# Point mutations in a nanobody directed at a Burkholderia DUF1488 protein

The surface considered here belongs to a DUF1488 domain-containing protein from Burkholderia. It is formed mainly by β-strands, beginning where the proline-rich N-terminal segment joins the fold, and takes in their adjoining loops and a small part of a helix. The binder is a nanobody of 123 residues. All structures and effects on binding are computed rather than measured, and they may be mistaken.

Target sequence: MARSSSKKPPARPAPKYVDGVVFTLAMRTGDVEVIGIPFEHRGRTRAVHAVVGLDDVQCYAVSDVLLGMHVPKSEASTIEASRAAAIATLDNITDESWADAFESARAATAQ

Starting nanobody sequence: EVQLVESGGGLVQAGGSLRLFCAASGFPISRYVMAWLRQAPGKRREWVATITKGGTLLYADSVKDRFTISRDNAKNTVSLQMNSLKPEDTAIYFCARLSYSEEHGYRYILSYWGQGTQVTVSS

Backbone model:
């Protein structure tokens, strides 16, 4: 009578229903398109998107959707942790300081 | 050479069903995150569904309970079953591969997509 295991099978992740966006990351190596999960913070749309973690562990990072710029220190192993880390970074930077950095980067990219 | 070829599009009445197929060549789909995107005339490209390497399924809220993404590793195909179709589902549908790009900071980027297949839903 060993046909079936009496133990529960491992839980499978349920399908997730999210509001995903396709957007462009503005990288010095060239523009690339990614898919991210958007959220609003201080009047700007950000998005959590996947990156390669160490040892092939998937992790996540946050970028500004309009500017395509990475939010520093936003890398984390879950979507929720990555978003929280990004918000912490952004809350330590004034909106003016962020806008100044972006304008410098956008001007250089437009060249 | 990486290629993605979509098929199965067509004209269908609202409430109907279609099944899209994506034949991949040049790489094994089991090793990549695969997605369906769509683009209606005059609109930006929209994400529809993703299947991860581990088999996790993600869907846009707009297709909840109507669309099902799946893959067949043996045939190297990705499929999108579309039920209860609405006129707002009218678009060209693209199969896409996401890849890690070491050159682009190990970001998971949309690296390839096909020419697309037209889906038209009439009322």
């Amino acid at each position: 009578m060993a046909r079936s295991s009496s133990k529960k099978p491992p839980a499978r992740p349920a399908p997730k229903y999210v509001d995903g966006v396709v957007f462009t990351l503005a990288m010095r190596t060239g523009d690339v398109e990614v898919i991210g999960i958007p959220f609003e913070h201080r009047g700007r749309t950000r998005a959590v998107h996947a990156v390669v973690g160490l040892d092939d562990v998937q992790c996540y990072a946050v970028s500004d959707v309009l500017l395509g710029m990475h939010v520093p220190k936003s890398e984390a192993s879950t979507i929720e942790a990555s978003r929280a880390a990004a918000i912490a970074t952004l809350d330590n930077i004034t909106d003016e300081s962020w806008a100044d950095a972006f304008e410098s980067a956008r001007a250089a990219t437009a060249q | 050479e990486v290629q993605l070829v979509e098929s199965g599009g067509g004209l269908v009445q609202a409430g109907g069903s279609l099944r899209l197929f994506c034949a991949a060549s040049g790489f094994p789909i089991s090793r990549y995150v695969m997605a369906w995107l769509r683009q209606a005339p005059g609109k930006r490209r929209e994400w529809v569904a993703t299947i991860t390497k581990g088999g996790t399924l993600l869907y846009a809220d707009s297709v909840k309970d109507r669309f099902t993404i799946s893959r067949d590793n043996a045939k190297n195909t990705v499929s999108l079953q579309m039920n209860s179709l609405k006129p707002e589902d009218t678009a060209i549908y693209f199969c896409a591969r996401l890849s890690y790009s070491e050159e682009h900071g190990y970001r998971y980027i949309l690296s390839y997509w096909g020419q697309g297949t037209q889906v038209t839903v009439s009322s």

Residues are numbered sequentially along each chain, without an antibody numbering scheme. Every mutation is made in the binder, and each trial is compared with the incumbent, the best design up to that point.

## Trial 1: Leu57→Thr

Leu57 lies in CDR2, the second complementarity-determining region, and has no assignable contacts because the starting design cannot be placed reliably on the target. The Leu57→Thr variant is predicted to lose affinity. With the smaller, more polar threonine the binding mode remains uncertain, so no contact explains the loss. The starting design stays the incumbent.

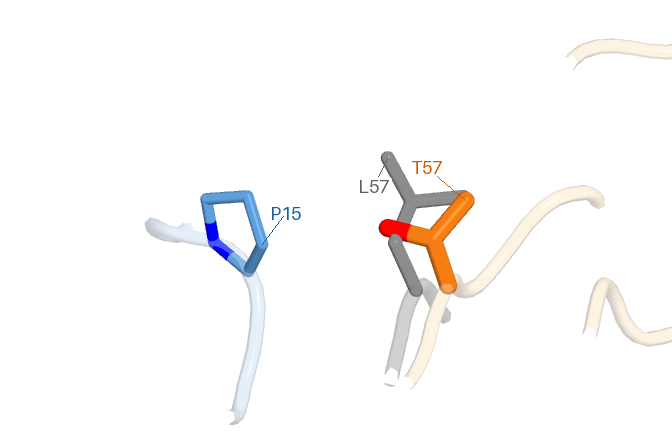
Leu57→Thr near target Pro15, with the old side chain in gray, the new one in orange and the target's residues in blue. These views use one predicted model apiece and draw its polar contacts as dashes; a bond that most other predictions lack is treated as absent in the text.

## Trial 2: Leu58→Trp

The neighbouring CDR2 residue, Leu58, likewise has no defined partners. Once Leu58→Trp is introduced, the nanobody is expected to become a far tighter binder, and the variant takes over as incumbent.

The complex now has a well-defined arrangement, in which Trp58 rests against target Lys16, Val18, Val52 and Ile79. The broad indole ring probably spans this largely aliphatic patch more fully than leucine can, anchoring CDR2 to several segments of the target at once.

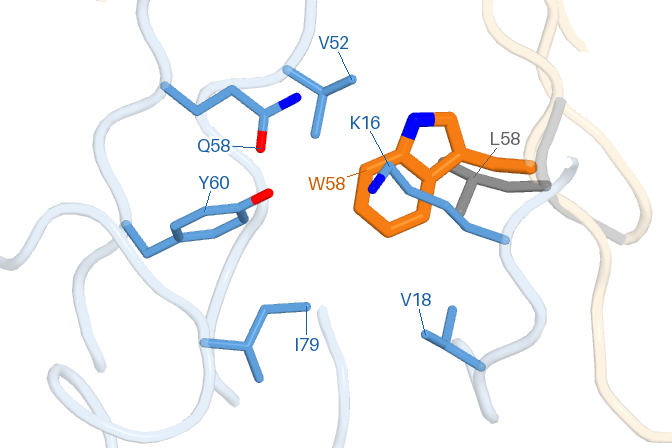
Leu58→Trp among target residues including Lys16, Val18, Val52 and Ile79.

## Trial 3: Ile109→Leu

Ile109, in CDR3, lies against target Val32, and leucine moves its branch point one carbon outward. The Ile109→Leu mutation leaves predicted affinity about the same. Leucine keeps the contact, and binder Val33 gains one with target Leu54. Either isomer appears to serve in this background, and Ile109 is retained.

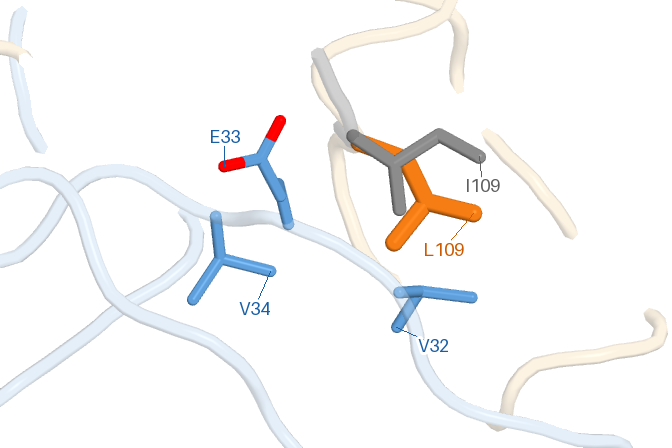
Ile109→Leu beside target Val32, Glu33 and Val34.

## Trial 4: Tyr59→Arg

Tyr59 of CDR2 contacts target Pro15 and Tyr17, while its backbone hydrogen-bonds to those of target Lys16 and Val18. The Tyr59→Arg variant is predicted to suffer a large loss of affinity and is set aside.

The binder no longer settles into a dependable position. A flexible, charged side chain is presumably a poor substitute for a ring lying against proline and tyrosine, and losing that packing may also unsettle the backbone pairing.

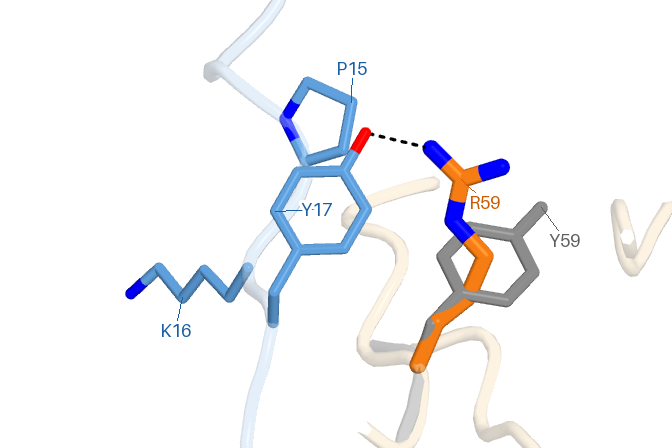
Tyr59→Arg with target Pro15, Lys16 and Tyr17.

## Trial 5: Tyr106→Lys

Tyr106, in CDR3, only grazes target Val51. With Tyr106→Lys in place, the modelled binding is neither tighter nor weaker. Lysine finds no persistent partner on the target, which suggests that the ring it replaces contributes little. The incumbent keeps its tyrosine.

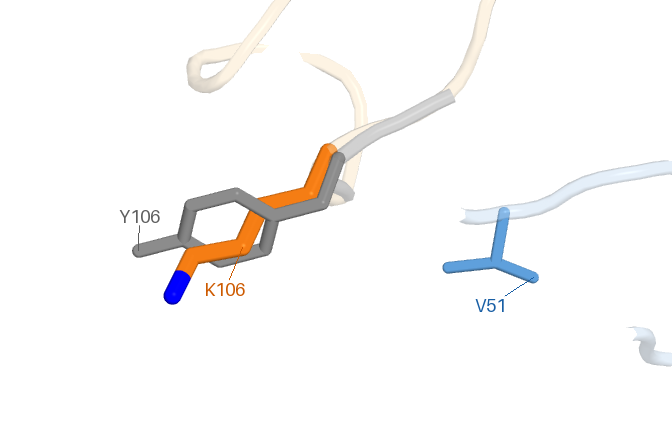
Tyr106→Lys near target Val51.

## Trial 6: Tyr59→Phe

This trial removes only the hydroxyl of Tyr59, the residue that sits against target Pro15 and Tyr17. The Tyr59→Phe mutation spares the computed affinity, and the incumbent is unchanged.

Phenylalanine preserves both the packing and the backbone hydrogen bonds to target Lys16 and Val18. Taken with the arginine result, this implies that the aromatic ring matters and the hydroxyl is dispensable.

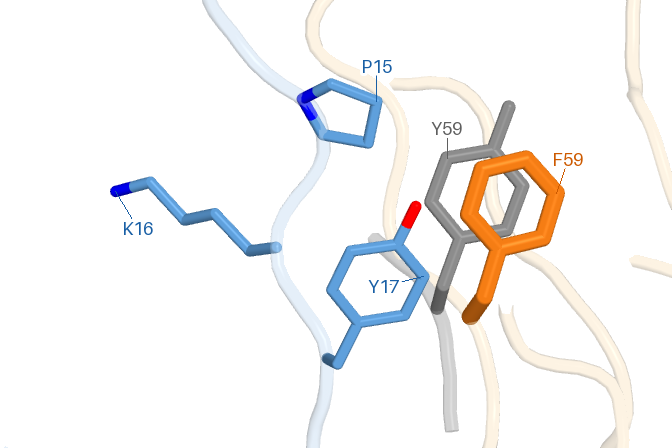
Tyr59→Phe with target Pro15, Lys16 and Tyr17.

## Trial 7: Leu110→Lys

Leu110 of CDR3 nestles among target Val22, Glu33 and Ile35 and pairs its backbone with that of the glutamate. The Leu110→Lys variant is expected to bind far more weakly, so leucine stays.

No trustworthy placement emerges for this variant. Although the nearby glutamate might seem to invite a positive charge, the valine and isoleucine make the site hydrophobic, and burying an ammonium group there probably costs more than a salt bridge could repay.

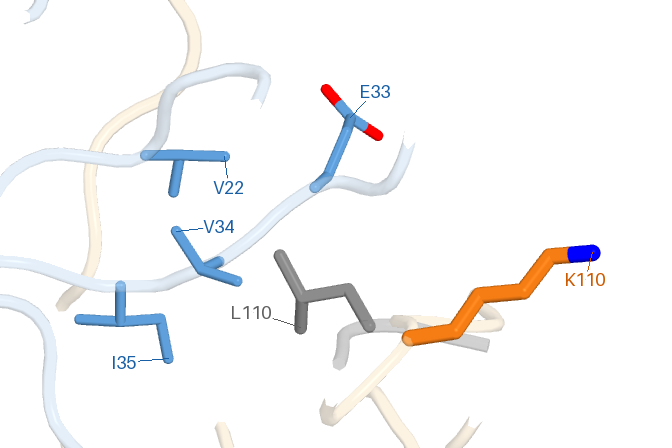
Leu110→Lys, superimposed on the earlier design's pose, with target Val22, Glu33, Val34 and Ile35.

## Trial 8: Tyr108→Ala

Tyr108, also in CDR3, leans on target Val52 and Gly53, and alanine cuts it back to a methyl group. Once Tyr108→Ala is introduced, the nanobody becomes a much tighter binder in the prediction. The mutation joins Trp58 in the incumbent.

Ala108 touches target Ala50 and forms a backbone-to-backbone hydrogen bond with it. Elsewhere, binder Tyr100 meets target Val51, binder Arg107 hydrogen-bonds to target His70, and binder Leu110 reaches target Val34. The likely explanation is that the bulky tyrosine, despite its own contacts, holds CDR3 away from the target strand.

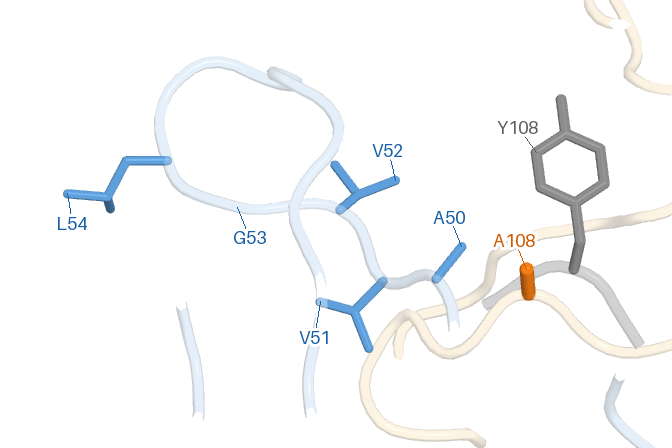
Tyr108→Ala alongside the target segment from Ala50 to Leu54.

## Trial 9: Glu103→Asn

Glu103 of CDR3 rests against Thr29 in a target loop. The Glu103→Asn mutation has little effect on predicted affinity and is not carried forward. A hydrogen bond from the backbone of Asn103 to the same threonine replaces the packing, so neither the length nor the charge of glutamate seems essential.

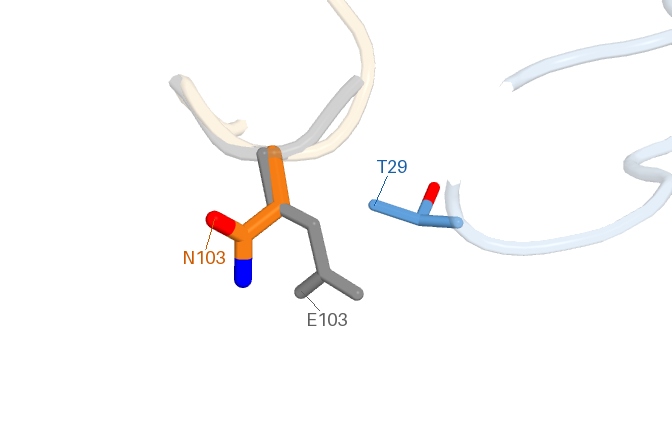
Glu103→Asn next to target Thr29.

## Trial 10: Ile109→Gly

Glycine removes the side chain with which Ile109 contacts target Val32. The Ile109→Gly variant is computed to lose affinity, and the incumbent stands.

Gly109 merely brushes target Val32, Glu33 and Val34. Binder Leu98, Tyr100 and Glu103 also lose their packing with target Ile35, Val51 and Thr29, respectively. Such scattered losses suggest that glycine loosens the whole loop as well as removing a hydrophobic contact.

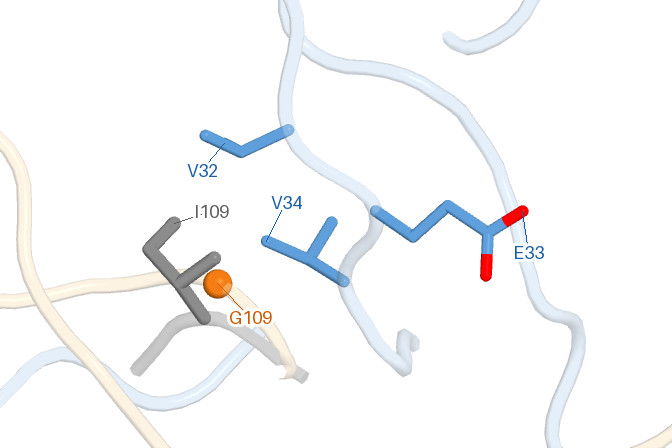
Ile109→Gly beside target Val32, Glu33 and Val34.

## Trial 11: Ile109→Leu in the Ala108 background

Ile109, still against target Val32, is again exchanged for leucine, now with alanine as its neighbour. With Ile109→Leu introduced, the nanobody is predicted to become a weaker binder, and isoleucine is kept.

Leucine maintains the local contact, but binder Tyr100 parts from target Val51 and binder Arg107 loses its hydrogen bond to target His70. Both interactions arrived with Ala108, so the more closely seated loop may be more sensitive to side-chain shape. A mutation tolerated in one background need not be tolerated in another.

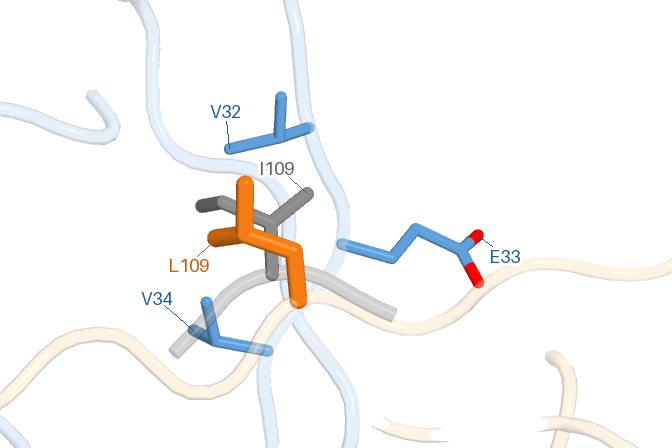
Ile109→Leu with target Val32, Glu33 and Val34.

## Trial 12: Leu57→Asp

In the incumbent, Leu57 touches target Pro15 and shares a backbone hydrogen bond with target Lys16. The Leu57→Asp mutation is expected to spare affinity and is not adopted. Aspartate keeps both interactions, although binder Tyr100 loses contact with target Val51. Tolerance of a charge suggests that this position works largely through its main chain.

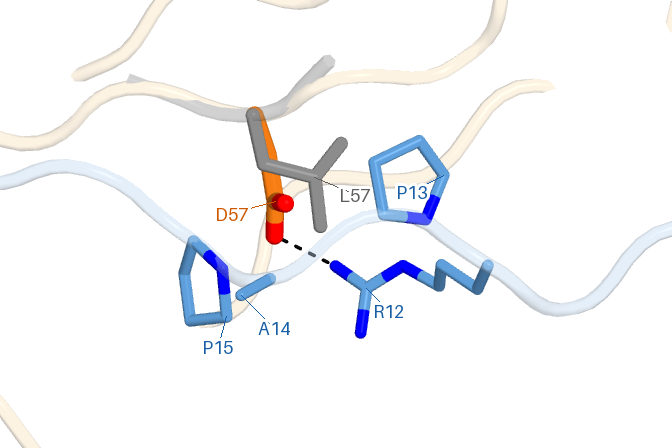
Leu57→Asp near target Arg12, Pro13, Ala14 and Pro15.

## Trial 13: Leu57→Tyr

An aromatic ring now replaces the same leucine beside target Pro15 and Lys16. The Leu57→Tyr variant is predicted to keep roughly the affinity of the incumbent, which stays in place.

Tyrosine retains the original interactions and extends to target Arg12 and Pro13, while the bond from binder Arg107 to target His70 disappears. The added contacts may be worth little, or may be offset by that loss. Neither aspartate nor tyrosine explains the threonine result, which arose before Trp58 was present.

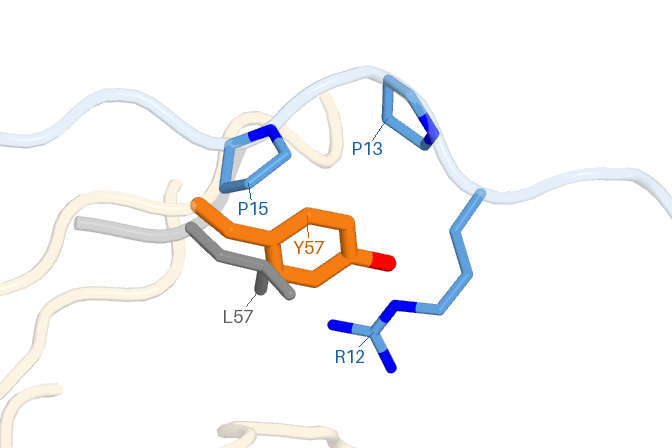
Leu57→Tyr near target Arg12, Pro13 and Pro15.

## Trial 14: Leu110→Val

Leu110 at this stage contacts target Val22, Glu33, Val34 and Ile35. Once Leu110→Val is introduced, the modelled binding becomes weaker, and the mutation is dropped.

Valine keeps the backbone bond to target Glu33 and the packing with that residue and target Ile35, but reaches neither target valine. Hydrogen bonds from binder Arg107 to target His70 and from binder Tyr112 to target Glu33 are also lost. Considered alongside lysine, valine indicates that the site probably needs reach as well as hydrophobicity.

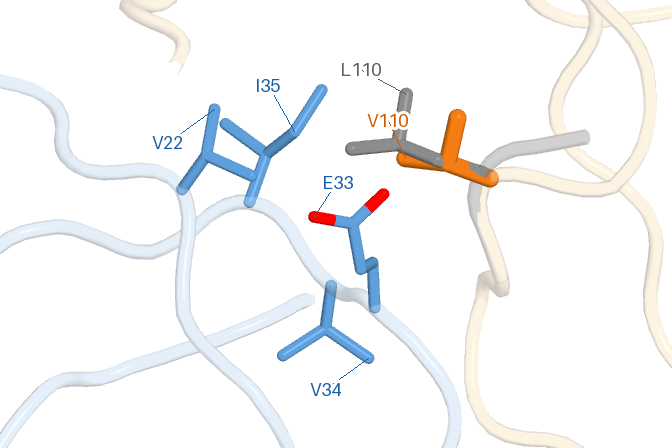
Leu110→Val with target Val22, Glu33, Val34 and Ile35.

## Trial 15: Ile109→Thr

Threonine puts a smaller, more polar side chain where Ile109 meets target Val32. The Ile109→Thr mutation leaves the computed affinity essentially intact, without displacing the incumbent.

Thr109 holds the same contact. Binder Tyr100 and the backbone of binder Glu103 gain hydrogen bonds to target Gln58 and Thr29, respectively, while binder His104 and Leu110 lose touch with target Met27 and Val34. Threonine shares isoleucine's β-branching, which favors an extended backbone and may explain why it fares better than leucine or glycine in this background.

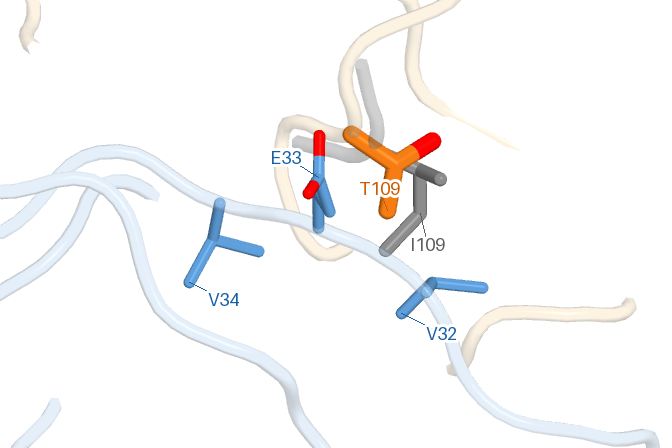
Ile109→Thr beside target Val32, Glu33 and Val34.

## Trial 16: Ala108→Val

Ala108 engages target Ala50 through both packing and a backbone hydrogen bond, and valine enlarges it by two methyl groups. The Ala108→Val variant is predicted to gain affinity and becomes the incumbent.

Val108 keeps these interactions and adds target Val51. Binder Tyr100 exchanges its contact with that valine for a hydrogen bond to target Asp56, binder Ile109 takes over target Val34 from Leu110, and binder Tyr112 loses its bond to target Glu33. Valine plausibly fills space that alanine leaves open, while remaining compact enough to allow the backbone pairing that is absent with tyrosine.

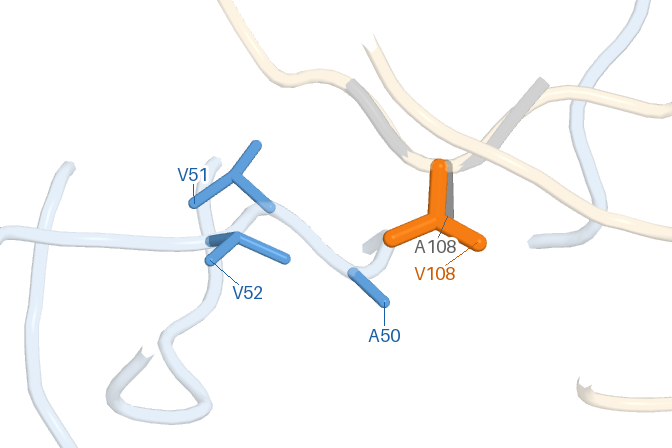
Ala108→Val alongside target Ala50, Val51 and Val52.

## Leu58→Trp + Tyr108→Val

The best design of the series differs from the start by Leu58→Trp + Tyr108→Val. It is predicted to bind far more tightly, and its interface is modelled with confidence.

Final nanobody sequence: EVQLVESGGGLVQAGGSLRLFCAASGFPISRYVMAWLRQAPGKRREWVATITKGGTLWYADSVKDRFTISRDNAKNTVSLQMNSLKPEDTAIYFCARLSYSEEHGYRVILSYWGQGTQVTVSS

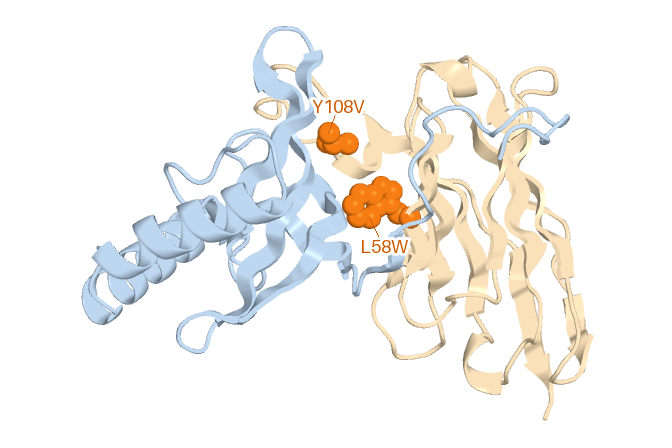
The whole final complex, with the target in pale blue, the binder in pale orange and the side chains from Leu58→Trp + Tyr108→Val as orange spheres.

The predictions favor a binder that pairs its backbone with the target's strands and supports that pairing with well-fitted hydrophobic side chains. Binder residues 57, 59 and 61 pair along target Lys16 and Val18, while binder residues 106, 108 and 110 pair with target Val52, Ala50 and Glu33, respectively. In the framework, Trp47 covers target Val18, Gly20 and Ile35, and Arg45 forms a salt bridge with target Glu33, although no trial tests their contribution.

In CDR2, the preferred side chains are tryptophan at 58 and an aromatic ring at 59. In CDR3, they are a compact hydrophobic residue at 108, with valine the best of those tried, a β-branched residue at 109 and leucine at 110. Binder positions 103 and 106 accept the mutations tried without benefit, as does 57 once Trp58 is present. The predictions argue against arginine in place of the ring at 59, a bulky ring at 108, glycine at 109 (or leucine, once 108 is small), and a charged or shortened side chain at 110.